Researcher: What is the target, and where does the binder sit?

Modeller: It is a DUF4145 domain-containing protein from Flavobacterium, possibly just one domain of it. The site is mostly helical: a face near the N-terminus, rich in leucines and aromatic side chains, together with neighbouring parts of the fold. Every structure and binding outcome discussed here is computed, not measured.

Researcher: The target sequence is: MSDDNSEKLDFLFEWAVWGHLNSKKDIESILLKGHLMLETALDTVLSRNNILKTENDSFYRKLTLLEKNIVTKNPERDFIIDSLRKINLVRNKLAHEILYKELDIDIENWSKDILENLKGEKFANFTKRTKIVHSFSILSFNLLRMKTTS

The starting design, a 94-residue minibinder, is: QDDDFDFDDFEKYASKFPSSASFSADSDLSVDEKLEEVDSVADAAERIFQKLPDSDDDDDFEDVYKKVHAIVMKVYGLSDESFLELVMFALRNQ

Computed backbone of the complex, before any changes:
């Protein structure tokens, strides 16, 4: 059940994600911090849906737990899970590859898909950096709104 | 002015909401007091964002968003870091 207080707080987190990430100059900082903010949202959503995790669980493990607890599949939830999976892979490659040659195209495709599918069309014609920042914000909000027992 | 968005009027409107240099995620406040701060910011933001033009210049949307952000942060005495801290605190204490 979506309460007015919970939705307001989820919107505030979306806004806070934008505010924090928009202050950063380089794409790698935005990606690393944005991923941490998505993990905060993921932890929150797991807690809200009473899904037990350990403090040492990876982002990948937390996402697997969320996916396993979804009672009814729908395209929007599948898209959110897939988007989180993709950005986690990007972050992992960024951490392990000295030369991540596909970074620009991977993140451009990721952000385009998010803006097109999660009501971010108004940002479609902005700079690459701005689109990435809003993609983190929008994805964070939509993740927080997710309920596993609908 | 009638249909156009006026940031000066907006700032005067926004200042009717609670604002203080003590508005923070500081541990001196109780959990309930911090959550009330979050609720106050959320209510103010909702009212402010509802007054934004819906179908105005697409090219200027980012500038409007930045101006609204700056005003709300100013009214509540928040930085981007302290705002994030406050919201994360609220998420943990739902």

Each trial mutates the incumbent, the best binder so far. We begin with Tyr65→Ala in helix 3, where the tyrosine lies against target Trp18 and His134. What is the expected outcome?

Modeller: Binding likely improves, and this becomes the incumbent. Alanine keeps Trp18 but gives up His134. Several binder contacts with target Trp15 fade, while helix 4 gains contacts with target Phe13, His20 and Thr40. Removing the bulky ring may let the binder settle closer along that helix.

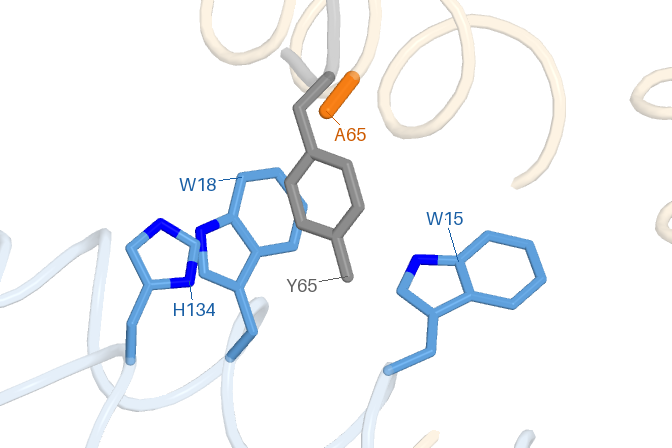
Tyr65→Ala beside target Trp15, Trp18 and His134, with the old side chain gray, the new one orange and target residues blue. Only one of the repeated predictions is pictured each time, with dashes for its possible hydrogen bonds; the text follows the consensus of the predictions, so the two can differ.

Researcher: Glu62, in helix 3, touches target Phe126 and hydrogen-bonds to His134. True or false: Glu62→Tyr is predicted to cost some binding.

Modeller: True, some is predicted to be lost. Tyrosine reaches target Trp18, Phe123, Phe126 and His134, but the hydrogen bond goes and binder Phe61 loses target Phe123. The extra aromatic contact apparently does not repay those losses.

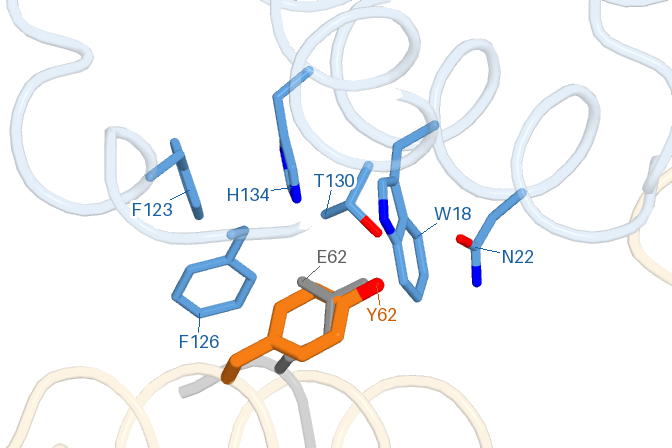
Glu62→Tyr with target Trp18, Phe123, Phe126 and His134.

Researcher: Asp59, also in helix 3, only grazes target Phe126. Is the interaction likely to be reinforced by Asp59→Leu?

Modeller: No, it is likely left as is, and the incumbent stays. Leucine finds no lasting partner, so the position probably lies too far out for a hydrophobic group to help.

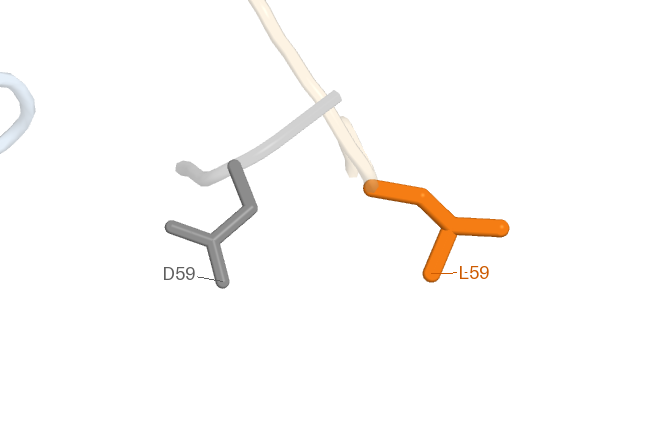
Asp59→Leu, with the old binder overlaid on the new pose and no target residue near enough to draw.

Researcher: Val87, in helix 4, rests against target Leu12 and Phe13. What is the predicted outcome of Val87→Glu?

Modeller: A large reduction. Glutamate keeps both neighbours and hydrogen-bonds to the backbone of Phe13, but helix 4 loses contacts around target Gly19 and His20. Burying a charge among nonpolar groups strips it of water, a cost that the hydrogen bond probably cannot cover.

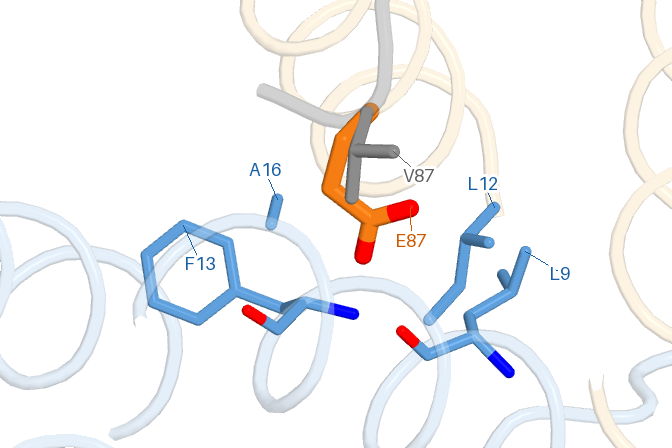
Val87→Glu with target Leu9, Leu12, Phe13 and Ala16.

Researcher: Ala42, in helix 2, touches target Leu12. How should Ala42→Pro compare with the incumbent?

Modeller: Binding is likely much impaired. Proline still meets Leu12, but the pose shifts and contacts with target Phe13, His20 and Phe126 drop away. Proline lacks the amide hydrogen a helix needs, so it plausibly distorts helix 2.

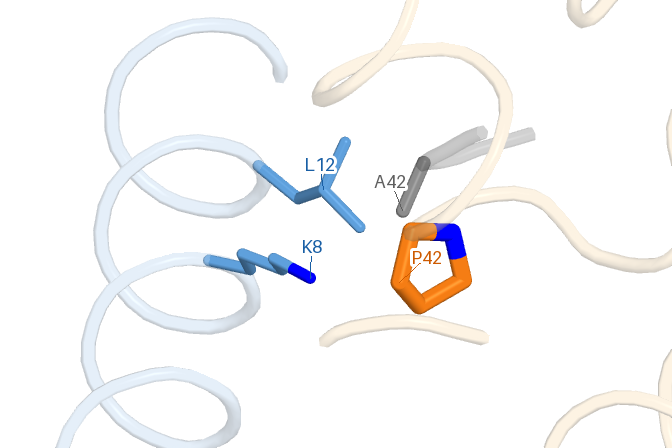
Ala42→Pro with target Lys8 and Leu12.

Researcher: Asp80, in helix 4, sits against target Gly19. True or false: Asp80→Glu is expected to weaken binding.

Modeller: True, the prediction is weaker. Glutamate only brushes target Gly19 and His20, and binder Leu84 loses target Phe13 and Ala16. The charge is unchanged, which suggests the longer side chain fits poorly where the helices come close.

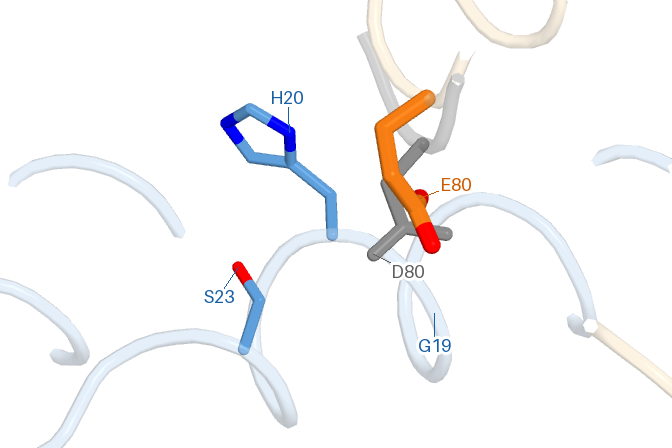
Asp80→Glu with target Gly19, His20 and Ser23.

Researcher: His69, in helix 3, hydrogen-bonds to target Trp15 and leans on Trp18. Is His69→Tyr likely to reinforce the interaction?

Modeller: No, it likely undermines it. Tyrosine touches both tryptophans and target Gly19, but the hydrogen bond disappears, as does the one from binder Glu62 to target His134. A compact polar ring seems to suit this spot better.

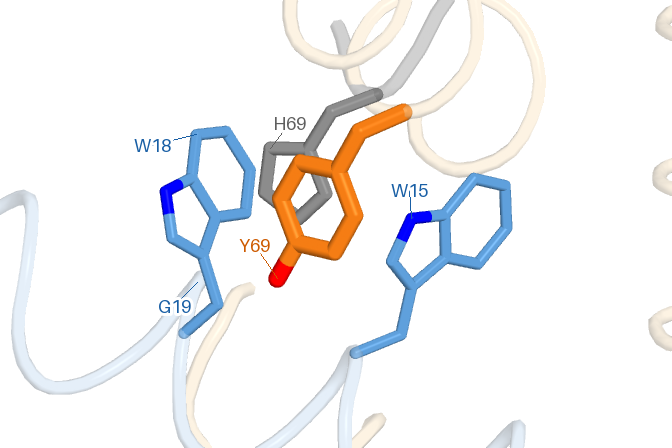
His69→Tyr with target Trp15, Trp18 and Gly19.

Researcher: Leu91, in helix 4, nestles against target Leu9, Phe13 and Thr44. What does the prediction give for Leu91→Lys?

Modeller: A large reduction in predicted binding. No reliable pose emerges, so the new contacts cannot be read. Presumably this largely nonpolar patch cannot accommodate a charged amine in place of leucine.

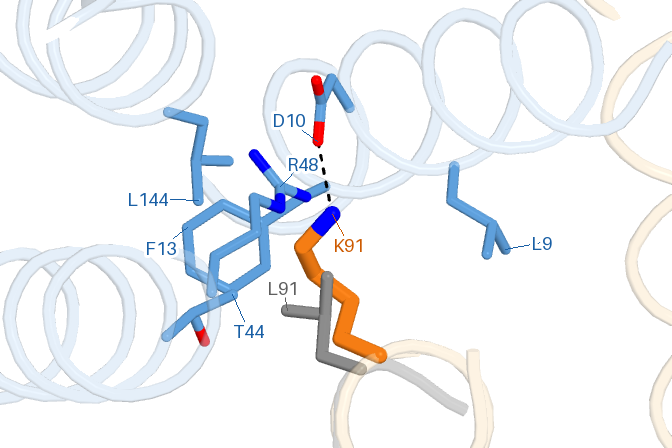
Leu91→Lys with target Leu9, Phe13, Thr44 and Arg48.

Researcher: Glu46, in helix 2, forms a salt bridge with target Lys8. What is the expected outcome of Glu46→Ala?

Modeller: Binding is likely comparable, so the incumbent stands. Alanine makes no persistent target contact. The bridge seems dispensable, perhaps because surface ion pairs compete with water and binder Asp43 can also pair with that lysine.

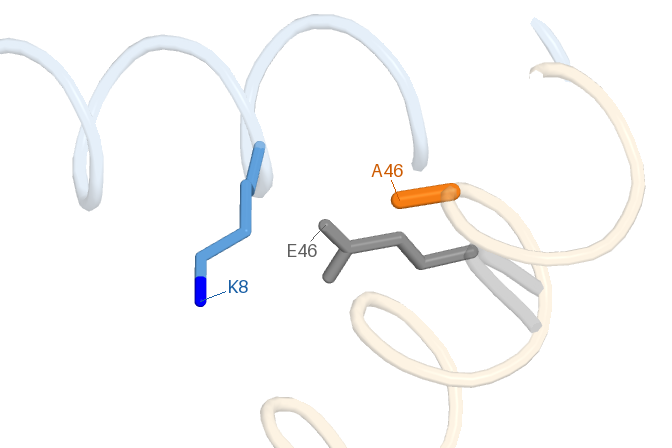
Glu46→Ala with target Lys8.

Researcher: Asp58, in helix 3, touches target Lys122. True or false: Asp58→Ala is predicted to cost binding.

Modeller: False; predicted binding is retained, though the mutation is not kept. Alanine touches target Phe126 instead, and binder Glu62 gains a hydrogen bond to target Trp18. The aspartate probably contributes little that cannot be replaced.

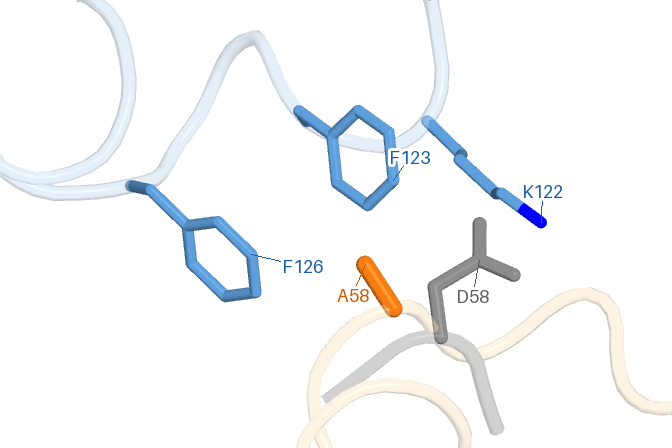
Asp58→Ala with target Lys122, Phe123 and Phe126.

Researcher: Back to Val87, against target Leu12 and Phe13. Is Val87→Arg likely to strengthen the interaction?

Modeller: No, it is likely undermined severely, and the binder's placement becomes too uncertain to interpret. Both charges fare badly here, which points to a need for a compact, nonpolar side chain.

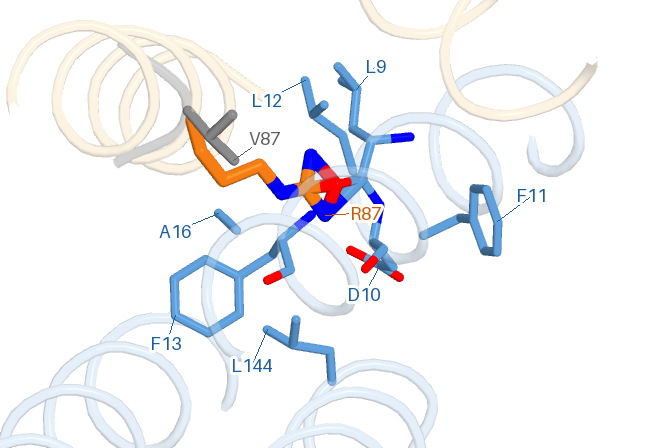
Val87→Arg with target Leu9, Leu12, Phe13 and Ala16.

Researcher: Leu84, in helix 4, contacts target Phe13, Ala16 and His20. What is the modelled outcome of Leu84→Thr?

Modeller: A reduction in modelled binding. Threonine hydrogen-bonds to His20 but loses Phe13 and Ala16. It probably lacks the shape and nonpolar reach to fill the space between them.

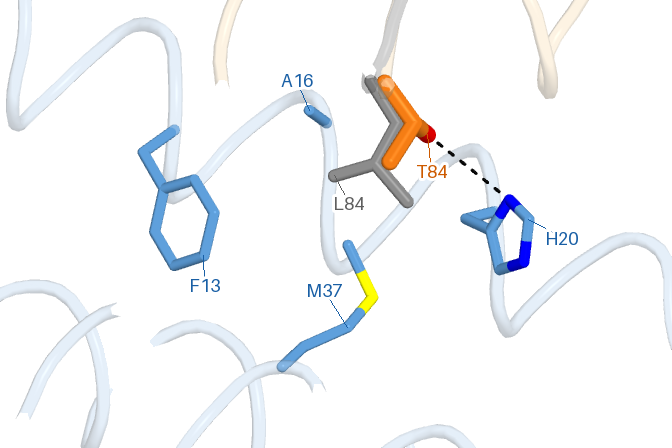
Leu84→Thr with target Phe13, Ala16, His20 and Met37.

Researcher: The incumbent still has Glu46 paired with target Lys8. How is Glu46→Trp expected to compare?

Modeller: Binding is likely impaired. Tryptophan trades the salt bridge for contact with target Phe11. Alanine loses the same bridge at no evident cost, so the ring's bulk is the likelier cause, though the contacts do not show how.

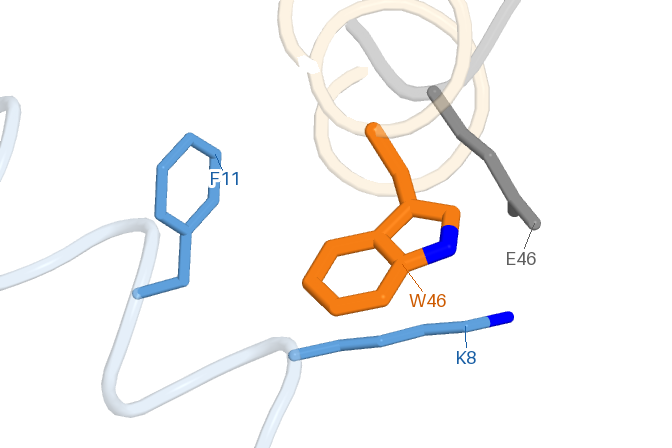
Glu46→Trp with target Lys8 and Phe11.

Researcher: Lys66, in helix 3, lies against target Trp18. True or false: Lys66→Leu would lower predicted binding.

Modeller: True, predicted binding falls. Leucine still touches Trp18, so the contacts leave this unexplained. Lysine's long chain and positive charge can both favor an aromatic ring, which may be what is missed.

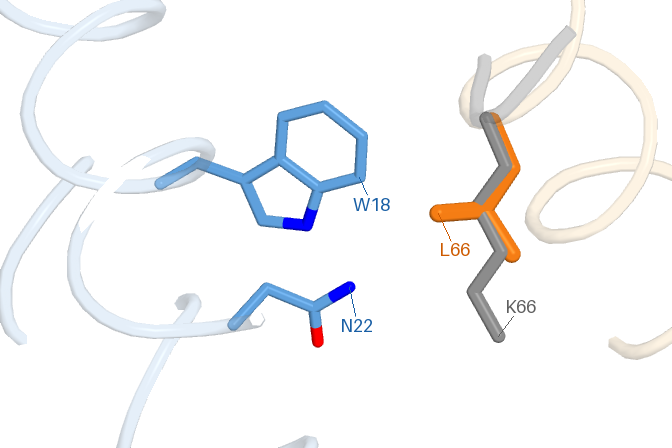
Lys66→Leu with target Trp18 and Asn22.

Researcher: Ala45, in helix 2, touches target Trp15. Is Ala45→Val likely to reinforce the interaction?

Modeller: No, it is likely weakened. Valine keeps Trp15 and adds target Leu12, but helix 4 loses contacts with target Phe13, Ala16 and His20. The extra bulk may tip the binder away from that side.

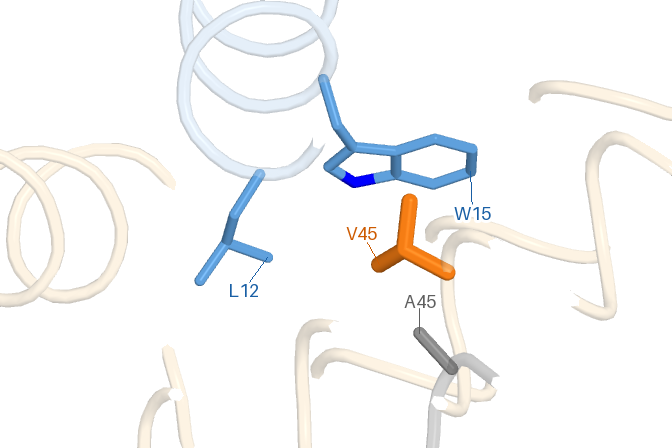
Ala45→Val with target Leu12 and Trp15.

Researcher: Leu84 again, against target Phe13, Ala16 and His20. What is the predicted outcome of Leu84→Ile?

Modeller: A reduction. Of those partners, isoleucine keeps only His20. Like threonine, it branches next to the backbone, so leucine's shape seems to matter beyond its hydrophobicity.

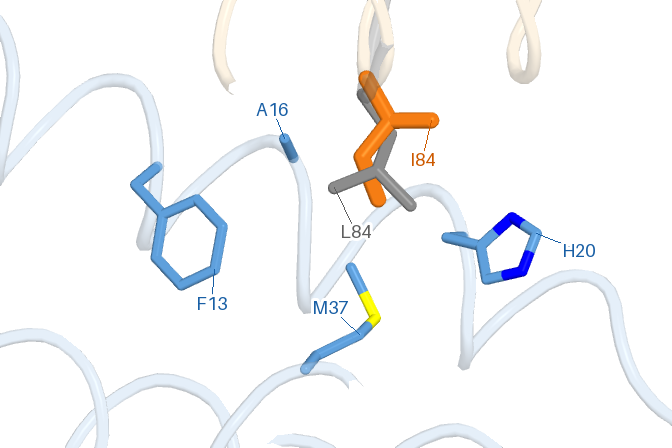
Leu84→Ile with target Phe13, Ala16, His20 and Met37.

Researcher: Asp39, in helix 2, has no lasting contact with the target. What is the expected outcome of Asp39→Leu?

Modeller: Binding likely improves, and the mutation is carried forward. Leucine meets target Asn5 and Leu9, while binder Val41 and Phe83 gain target Leu12, and binder Gln94 gains target Met1. Replacing an idle charge here probably extends the hydrophobic interface.

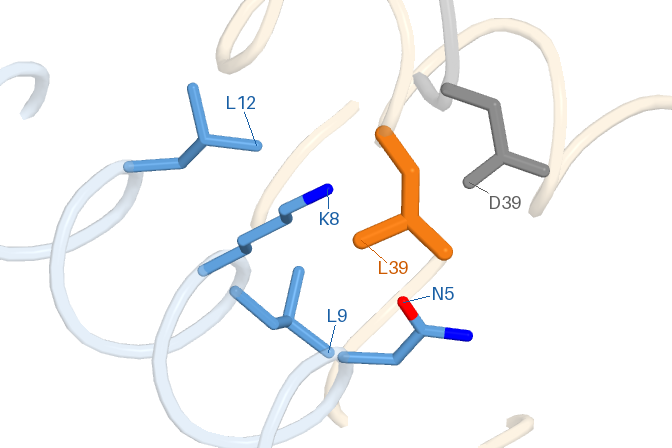
Asp39→Leu with target Asn5, Lys8, Leu9 and Leu12.

Researcher: Which design comes out best overall?

Modeller: The one with Tyr65→Ala + Asp39→Leu. It is predicted to bind better than the start, and its interface is modelled with confidence.

Its sequence is: QDDDFDFDDFEKYASKFPSSASFSADSDLSVDEKLEEVLSVADAAERIFQKLPDSDDDDDFEDVAKKVHAIVMKVYGLSDESFLELVMFALRNQ

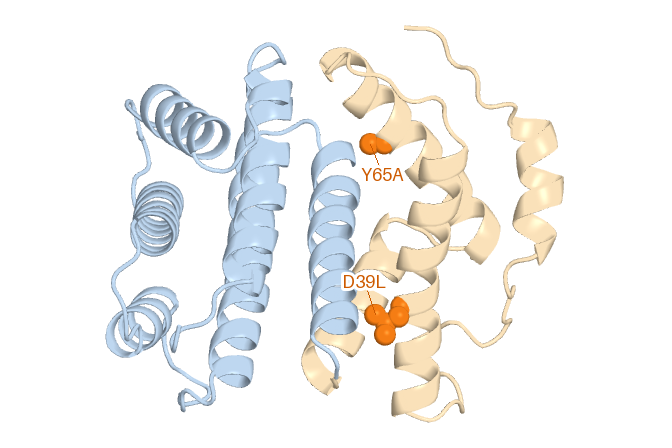
The final complex, with the target pale blue, the binder pale orange and the side chains changed from the start as orange spheres.

Researcher: So what does this target want from a binder?

Modeller: The predictions favor well-fitted nonpolar side chains along target Leu9, Leu12, Phe13 and Ala16. On the binder, that means Val87 and Leu91, with leucine's particular shape at 84 and another leucine at 39 to extend the patch. They favor alanine at 42, 45 and 65, and the short Asp80 against target Gly19.

Around target Trp15, Trp18 and His134, they favor keeping the binder's polar His69, Lys66 and Glu62. Binder positions 46, 58 and 59 can give up their charges with little predicted effect.

They disfavor charge at binder positions 87 and 91, proline at 42, early branching at 84, and extra bulk at 45, 46, 62, 69 or 80. A side chain that touches more of this target is often predicted to bind worse, so the fit of the whole interface appears to count for more than any added contact.